Recognition of a DUF971 domain by a helical minibinder

A protein surface that mixes oily side chains, charges and exposed backbone poses a problem of compromise: a partner must cover the nonpolar parts without depriving polar groups of hydrogen bonds. The DUF971 domain-containing protein from the Terrabacteria group presented such a surface, assembled from helices, strands and loops. All structures and outcomes described here were computed predictions, and none was measured in a laboratory.

Target sequence: MKGSSRPVAFDARDRTTAVDLRRVGDKALEVDWKDGSTSVIGLWLIRVSCGCAVCCNELTGEPLLDPDTVPLDIRANRIAPVGNYAITFEWSDGHDTGIYPWELIRELAD

Starting binder sequence: SLRIEFDFENRILRVEYGGRVLQVRFDSKEEMEDFQIILYSAINFLKRMRRRGLFEKHYERMKKKQKDWAKNYSPEVRRRLNRIIELVFEALAN

Computed backbone of the complex, before any changes:
């Protein structure tokens, strides 16, 4: 589900500046952005998009994680900020090394 | 072109592609919301893989597992969802 509208903004960074974050059941996140839009992003999509060294080849950018190994009902046991620029998760599959910049979260929602 | 419509008031998902129209009525709005999240997550993932030149590999893997998407729904809903999922995958390949 994509954000359906946003106000006209003069600062492109508002598009990837999160102002609020909520869980939607146990399968998705809802993010309000400073540009006035709202995104809903599935947890499975976030998990399979992990860019850490276990999940992604740092030299080539090629995914190492097989998305088929991630259950569709993956849960986020913990969600925590990383500075002001990202979030991290403790996933129900035991994975906890991913850092997800808000730019990535917005890209997954678009 | 592929058209996907979620009508939450009536609990109907309607999908149209290639002159075919398929629909399903969900047993609850919660079930429908859960499926919408899964469907758009998969679509968005495959779009990302296409931009990265990895579409074919990931498409074939997901297509093999597509029956798992509907396994927790009632038999009538599951039958119709499986046909809808097949139509969506057909559309994504073109």
């Amino acid at each position: 589900m994509k954000g359906s509208s946003r106000p006209v903004a003069f600062d492109a960074r508002d598009r990837t500046t999160a102002v609020d974050l909520r869980r939607v059941g146990d399968k998705a996140l809802e993010v309000d952005w400073k540009d006035g839009s709202t995104s809903v992003i599935g947890l499975w999509l976030i998990r399979v998009s992990c860019g850490c060294a276990v999940c992604c080849n740092e030299l080539t950018g090629e995914p190492l994680l097989d998305p088929d190994t991630v259950p569709l009902d993956i849960r986020a046991n913990r969600i925590a900020p990383v500075g002001n620029y990202a979030i991290t998760f403790e996933w129900s599959d035991g994975h906890d090394t991913g850092i997800y910049p808000w730019e990535l979260i917005r890209e997954l929602a678009d | 072109s592929l058209r996907i419509e979620f009508d939450f008031e009536n609990r109907i998902l309607r999908v149209e592609y290639g002159g075919r129209v398929l629909q399903v009525r969900f047993d609850s709005k919660e079930e429908m919301e859960d499926f919408q999240i899964i469907l758009y997550s998969a679509i968005n993932f495959l779009k990302r893989m296409r931009r990265r030149g990895l579409f074919e590999k990931h498409y074939e893997r997901m297509k093999k597992k597509q029956k798992d998407w509907a396994k927790n729904y009632s038999p009538e809903v599951r039958r119709r969802l499986n046909r809808i999922i097949e139509l969506v995958f057909e559309a994504l390949a073109n």

The 94-residue binder met the target with two helices. The first, running through binder positions 34 to 52, reached from target Lys27 past Trp44 to Glu107; the second lay along target Asp66, Pro67, Asp68 and Leu72. Each mutant was built from, and compared with, the best design so far, called the incumbent.

The first mutant combined Glu33→Tyr and Arg48→Lys in the first helix. Glu33 had grazed target Val24, while Arg48 had formed a salt bridge with target Glu107 and rested on Leu108. The predicted effect on binding was a loss. Tyr33 settled against Val24, but Lys48 only brushed target Ser49 and Leu108, and binder Arg51 also lost its bridge to Glu107. Lysine's shorter reach may have weakened this charged patch, although neither mutation was tested alone.

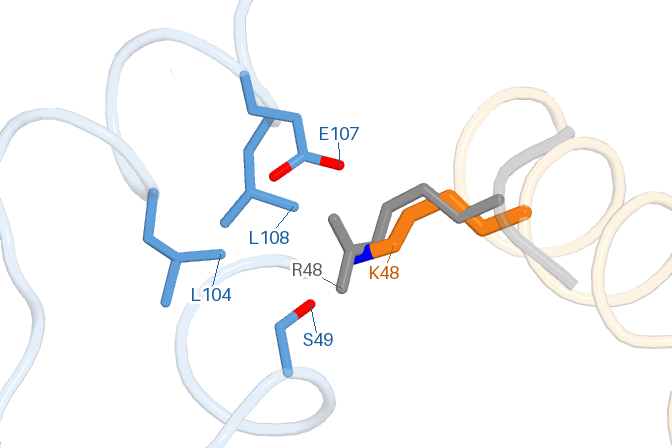
Arg48→Lys near target Ser49, Glu107 and Leu108, with the old side chain gray, the new one orange and target residues blue. In every panel, a dashed line is a polar contact in that particular model; a bond that most other predictions lack is treated as absent in the text.

Phe45→Met was next paired with Arg48→Lys. Besides removing the same arginine, this replaced a ring lodged among target Trp44, Leu45, Val48 and Pro67. The mutant was expected to bind far less tightly than the incumbent. No reliable complex emerged, so new contacts could not be assigned; disturbing a nonpolar anchor and a salt bridge together was plausibly too much.

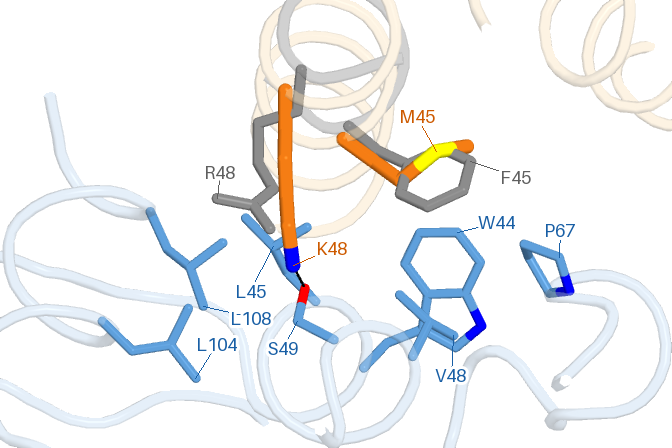
Phe45→Met and Arg48→Lys beside target Trp44, Leu45, Val48, Pro67 and Leu108.

Arg52→Val and Arg61→Asn removed an arginine from each helix. Arg52 had hydrogen-bonded to the backbone of target Gly61, and Arg61 had paired with target Asp66. With both introduced, modelled binding held steady. Val52 found no lasting partner and Asn61 merely skimmed target Asp68, suggesting that the original polar contacts had offered little advantage over contact with water.

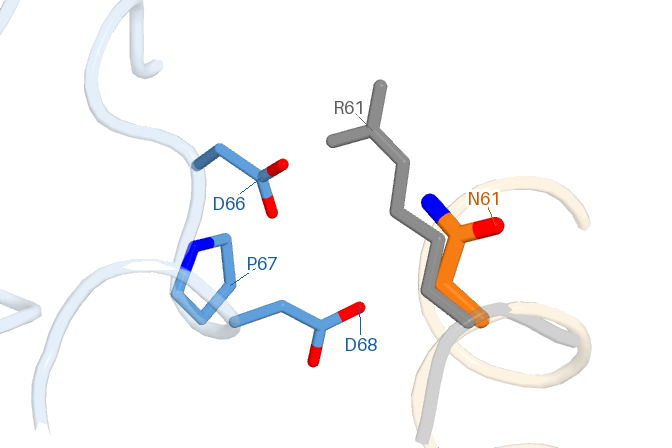
Arg61→Asn beside target Asp66, Pro67 and Asp68.

Asn44→Tyr was then combined with Arg48→Lys, altering both a hydrogen bond to the backbone of target Leu108 and the bridge to Glu107. Binding was predicted to be much poorer, and the binder could not be placed with confidence. A rigid ring may have fitted badly where a small amide had met backbone, but the lysine could have shared the blame.

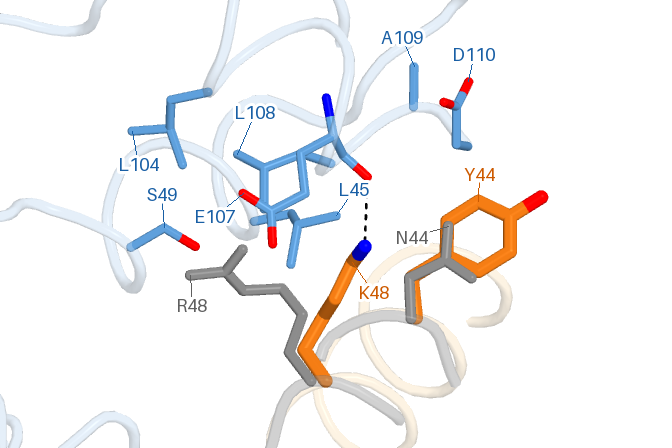
Asn44→Tyr and Arg48→Lys near target Leu45, Glu107, Leu108 and Ala109.

Ser41→Val changed a small first-helix residue lying against target Trp44. The binder bearing it was predicted to engage the target far less tightly than the incumbent, and its position was uncertain. Valine branches close to the main chain and has no hydrogen-bonding side-chain group, so it may have crowded a spot suited to polar atoms.

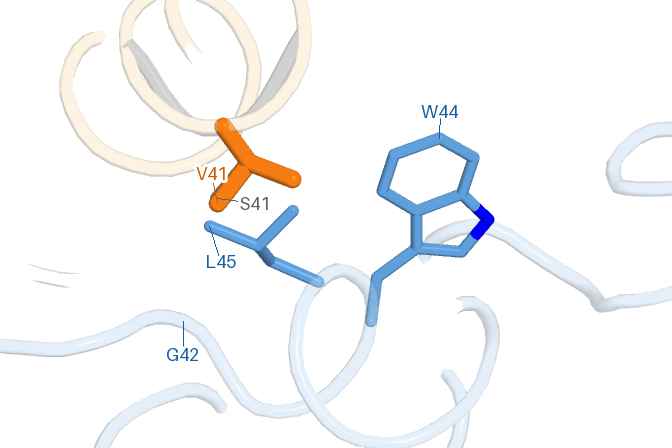
Ser41→Val, laid onto the earlier design's pose, beside target Gly42, Trp44 and Leu45.

Asn44→Arg, made alone, replaced the amide bonded to the backbone of target Leu108. The computed verdict on binding was a gain, and this mutant became the incumbent. Arg44 hydrogen-bonded to the backbone of target Val40 and lay against target Leu45. Arginine probably suited the site because its long stem could cover nonpolar surface while its tip reached a carbonyl oxygen.

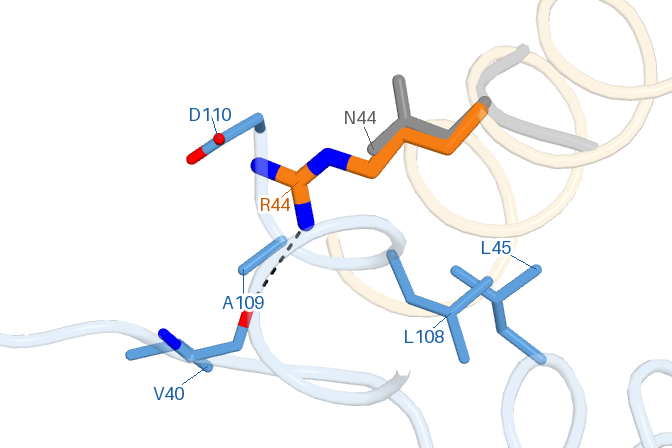
Arg44, from Asn44→Arg, and the former asparagine among target Val40, Leu45, Leu108 and Ala109.

Arg52→Ala trimmed a residue at the end of the first helix that had bonded to the backbone of target Gly61 and touched Pro63. The mutant was expected to bind about as well as the incumbent, which was retained. Ala52 made no persistent contact and binder Leu54 left Pro63, while Arg44 added a bond to the backbone of target Ala109. Arg52 again appeared dispensable.

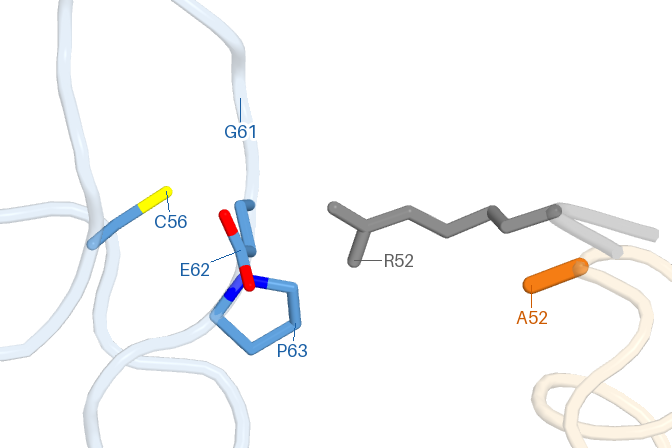
Arg52→Ala near target Gly61, Glu62 and Pro63.

Ala42→Phe and Leu54→Phe placed a ring on each helix. Ala42 had scarcely reached target Trp44, and Leu54 had leaned on target Pro63. Introducing them gave tighter predicted binding, and both were carried forward. Phe42 spanned target Trp44 and Leu72, Phe54 spread across target Gly61, Glu62 and Pro63, and binder Lys57 bonded to the Pro63 backbone. Fuller surface coverage probably outweighed the contacts lost elsewhere, though the credit could not be divided between the rings.

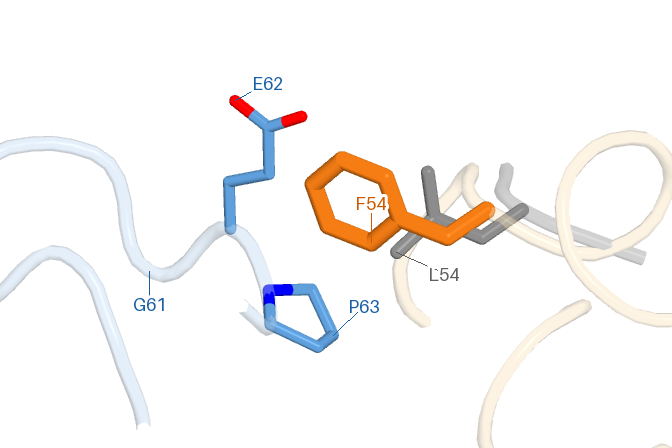
Leu54→Phe against target Gly61, Glu62 and Pro63.

Phe45→Arg and Arg61→Lys altered the ring seated among target Trp44, Leu45, Val48 and Pro67, together with the salt bridge to target Asp66. Binding was judged likely to be poorer in the model. Arg45 touched target Val48 and bonded to its backbone but abandoned the rest of the patch, while Lys61 made only glancing contacts. Putting a charge into an oily site was a likely cost, though it was not isolated.

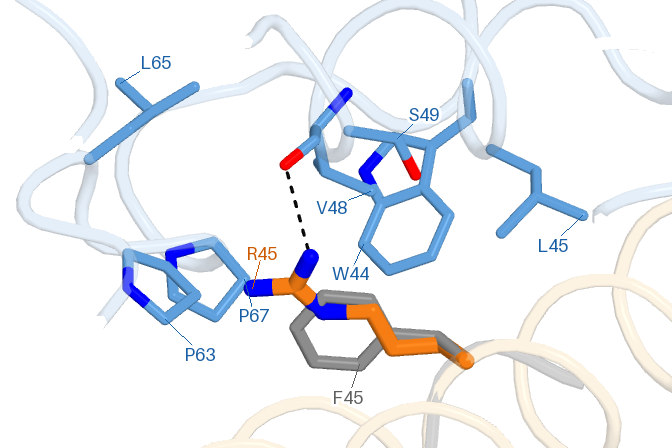
Phe45→Arg among target Trp44, Leu45, Val48 and Pro67.

Arg61→Leu and Lys65→Thr removed two positive charges from the second helix, where Arg61 had paired with target Asp66 and Lys65 had touched Asp68. This binder was predicted to engage the target about as tightly as the incumbent, and was not kept. Leu61 rested on target Pro67 and Thr65 stayed against Asp68, so nonpolar contact may have offset the lost ion pair.

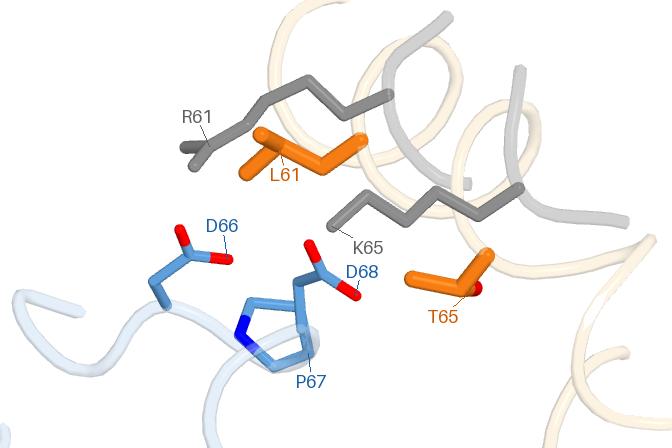
Arg61→Leu and Lys65→Thr along target Asp66, Pro67 and Asp68.

Lys65→Thr was then made alone, shortening the side chain beside target Asp68. The prediction for binding was essentially no change. Thr65 kept that contact and added a hydrogen bond to the aspartate. Such a bond must compete with water, which may explain why it brought no evident benefit.

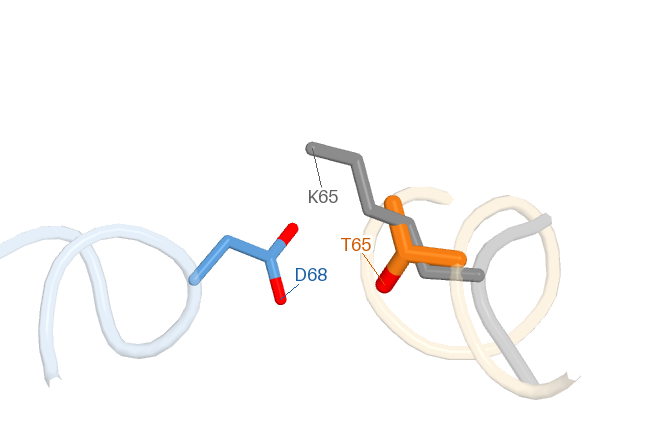
Lys65→Thr beside target Asp68.

Ser41→Asp returned to the small residue against target Trp44. The mutant was expected to bind about as well as the incumbent, which stayed in place. Asp41 hydrogen-bonded to the backbone of target Gly42 and Leu45, at the start of a helix, and still touched Trp44. Unlike valine, a carboxylate can accept bonds from exposed amides there, although the cost of shedding its water may have cancelled the gain.

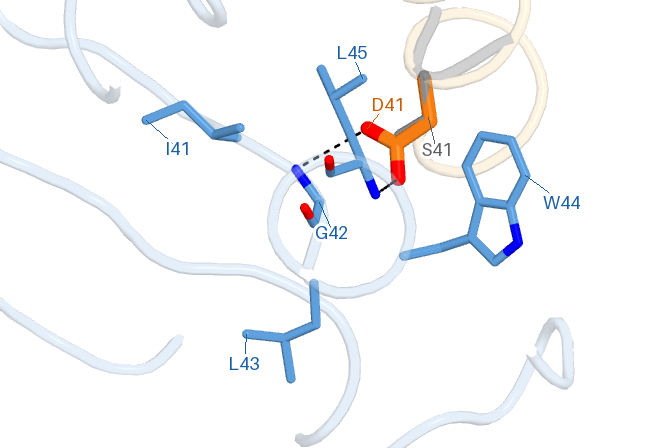
Ser41→Asp beside target Gly42, Trp44 and Leu45.

Phe45→Leu exchanged the ring among target Trp44, Leu45, Val48 and Pro67 for an aliphatic group. On its introduction, computed binding remained steady, and phenylalanine was retained. The new leucine touched all the same target residues, which suggested that nonpolar bulk of suitable shape mattered more here than aromaticity.

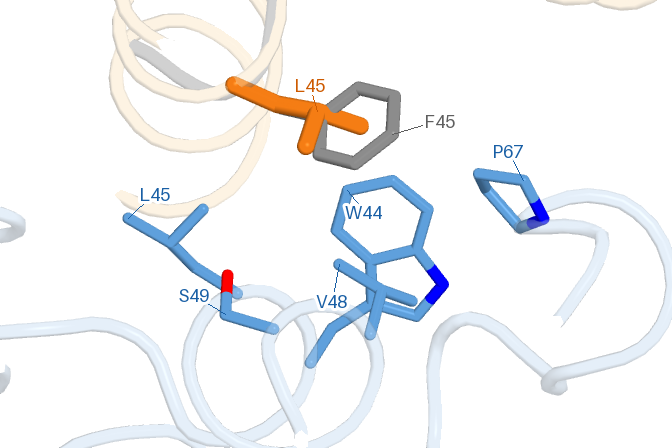
Phe45→Leu among target Trp44, Leu45, Val48 and Pro67.

Asp34→Tyr and Arg44→Tyr came next. Asp34 had lain against target Lys27, while Arg44 had touched target Leu45 and bonded to the backbone of Val40 and Ala109. Binding was predicted to be much poorer. Tyr34 stayed against Lys27; Tyr44 contacted target Met1 and Leu45 but formed neither backbone bond. Losing those bonds was the likeliest cause, since a rigid phenol cannot reproduce arginine's spread of donors.

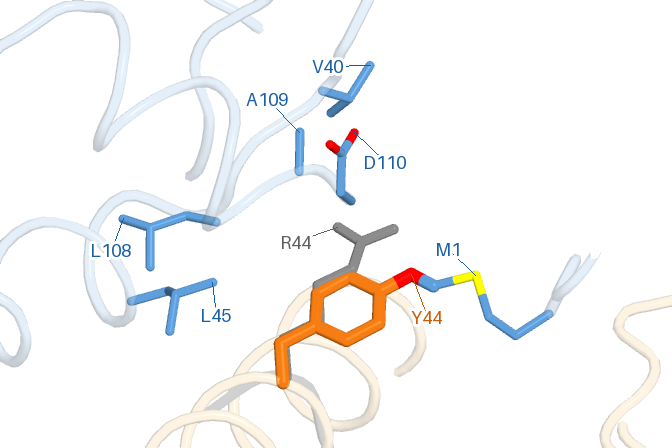
Arg44→Tyr near target Met1, Val40, Leu45 and Ala109.

Asp34→Tyr was also paired with Ser41→Asp, changing the residues against target Lys27 and Trp44. The binder bearing both was predicted to engage the target about as tightly as the incumbent, and was set aside. Tyr34 again met Lys27, and Asp41 repeated its bonds to the backbone of target Gly42 and Leu45. This apparent tolerance of Tyr34 pointed to Tyr44 as the main liability in the preceding mutant.

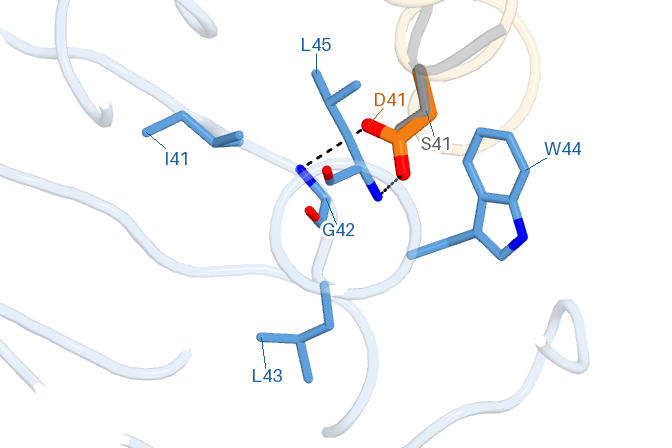
Ser41→Asp, in the mutant also carrying Asp34→Tyr, beside target Gly42, Trp44 and Leu45.

Arg52→Glu reversed the charge of the residue bonded to the backbone of target Gly61. The computed result for binding was a loss. Glu52 had no lasting partner, but neither had valine or alanine, which were tolerated. Negative charge was therefore the more probable fault, given nearby carbonyl oxygens and target acids such as Glu62 and Glu107.

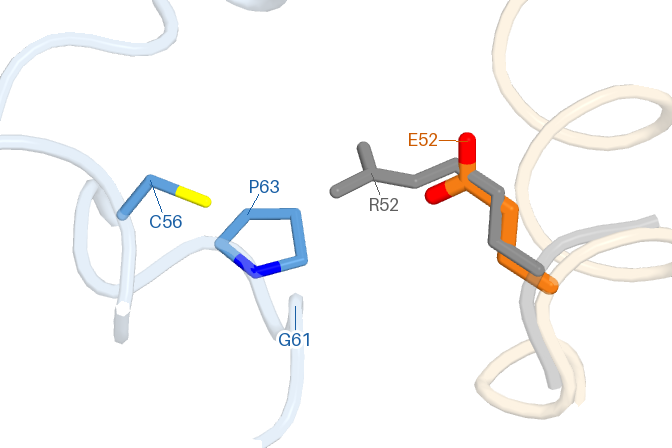
Arg52→Glu near target Cys56, Gly61 and Pro63.

Arg52→His put a compact, largely neutral ring in place of the same donor to target Gly61. The mutant was expected to bind more tightly than the incumbent, and succeeded it. His52 itself made no stable contact, so its local interactions did not explain the gain. Elsewhere, binder Asp34 formed a salt bridge with target Lys27, binder Ile38 met target Leu72, and binder Arg61 paired with target Asp68, perhaps reflecting a small shift in seating.

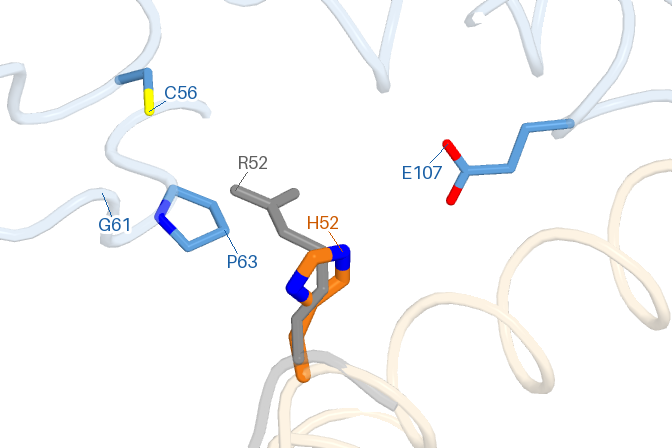
Arg52→His near target Gly61, Pro63 and Glu107.

Arg61→Tyr replaced the second-helix arginine now paired with target Asp68. Introducing it gave looser predicted binding. Tyr61 lay against target Asp66, and binder Lys65 lost its own bridge to Asp68, although binder Lys67 gained one. Since asparagine and leucine had been tolerated in earlier double mutants, the bulky ring may have mattered more than the missing charge.

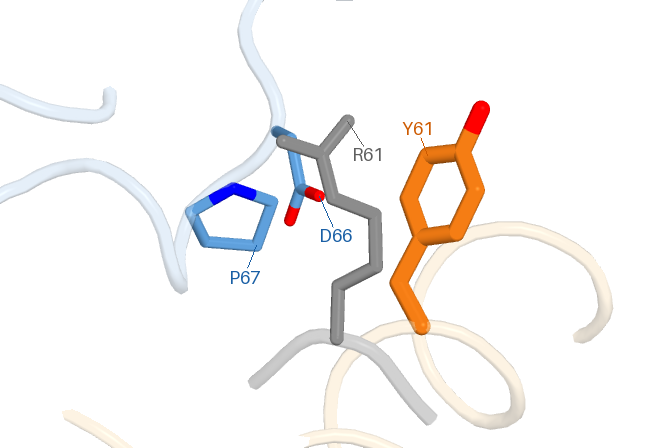
Arg61→Tyr beside target Asp66 and Pro67, with the old binder laid onto the new pose.

His58→Tyr and Trp69→Tyr changed two rings on the second helix. His58 had touched target Pro67, and Trp69 had contacted target Lys27 and Leu72. Binding was predicted to be better, and both mutations were kept. Tyr58 reached target Pro63 as well as Pro67, Tyr69 remained on Leu72, and binder His52 now met target Gly61. Aromatic faces pack well against proline rings, offering a plausible reason, but neither tyrosine was examined separately.

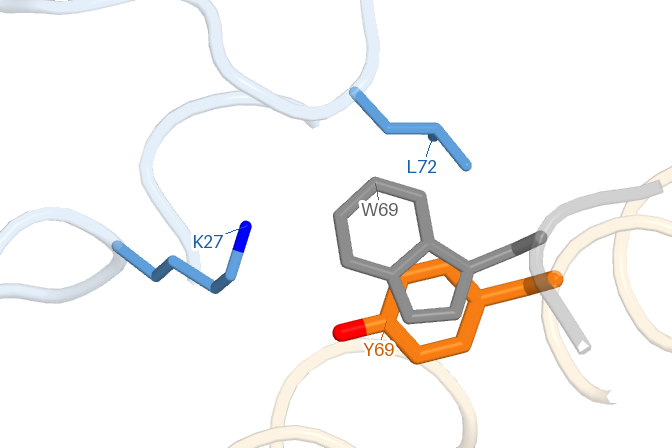
Trp69→Tyr near target Lys27 and Leu72.

This last incumbent was the best design overall, carrying Ala42→Phe, Asn44→Arg, Arg52→His, Leu54→Phe, His58→Tyr and Trp69→Tyr. It was predicted to bind far better than the starting design, with a confidently modelled interface.

Final binder sequence: SLRIEFDFENRILRVEYGGRVLQVRFDSKEEMEDFQIILYSFIRFLKRMRRHGFFEKYYERMKKKQKDYAKNYSPEVRRRLNRIIELVFEALAN

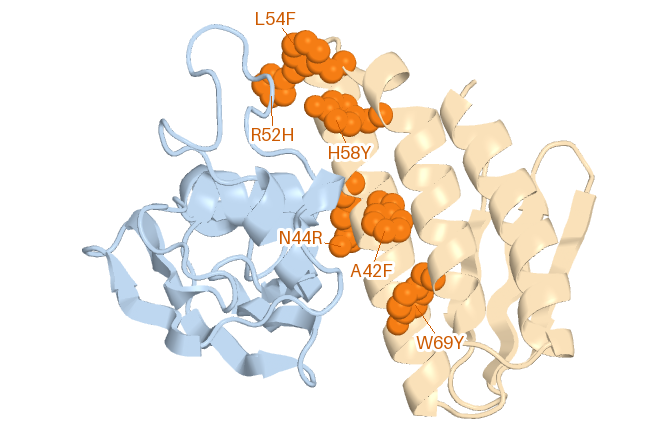
The whole final complex, with the target pale blue, the binder pale orange and side chains that differ from the start shown as orange spheres.

The predictions favored a nonpolar core bordered by well-placed polar groups. Binder Phe42 and Phe45 covered the patch formed by target Trp44, Val48, Pro67 and Leu72, with leucine an acceptable substitute at position 45. Binder Phe54, Tyr58 and Tyr69 extended that coverage over the target's Thr60 to Pro67 loop and Leu72, though each arrived as part of a pair. At the border, the predictions favored arginine at binder position 44 to reach the backbone of target Val40 and Ala109, serine or aspartate at 41, and histidine at 52. Binder Arg48 and Arg51 met target Glu107, while positions 61 and 65, facing target Asp66 and Asp68, tolerated some neutral replacements.

The clearest things to avoid in the binder were valine at 41, glutamate at 52 and tyrosine at 61. Evidence from double mutants also argued against tyrosine at 44 and, less decisively, against methionine or arginine at 45 and lysine at 48.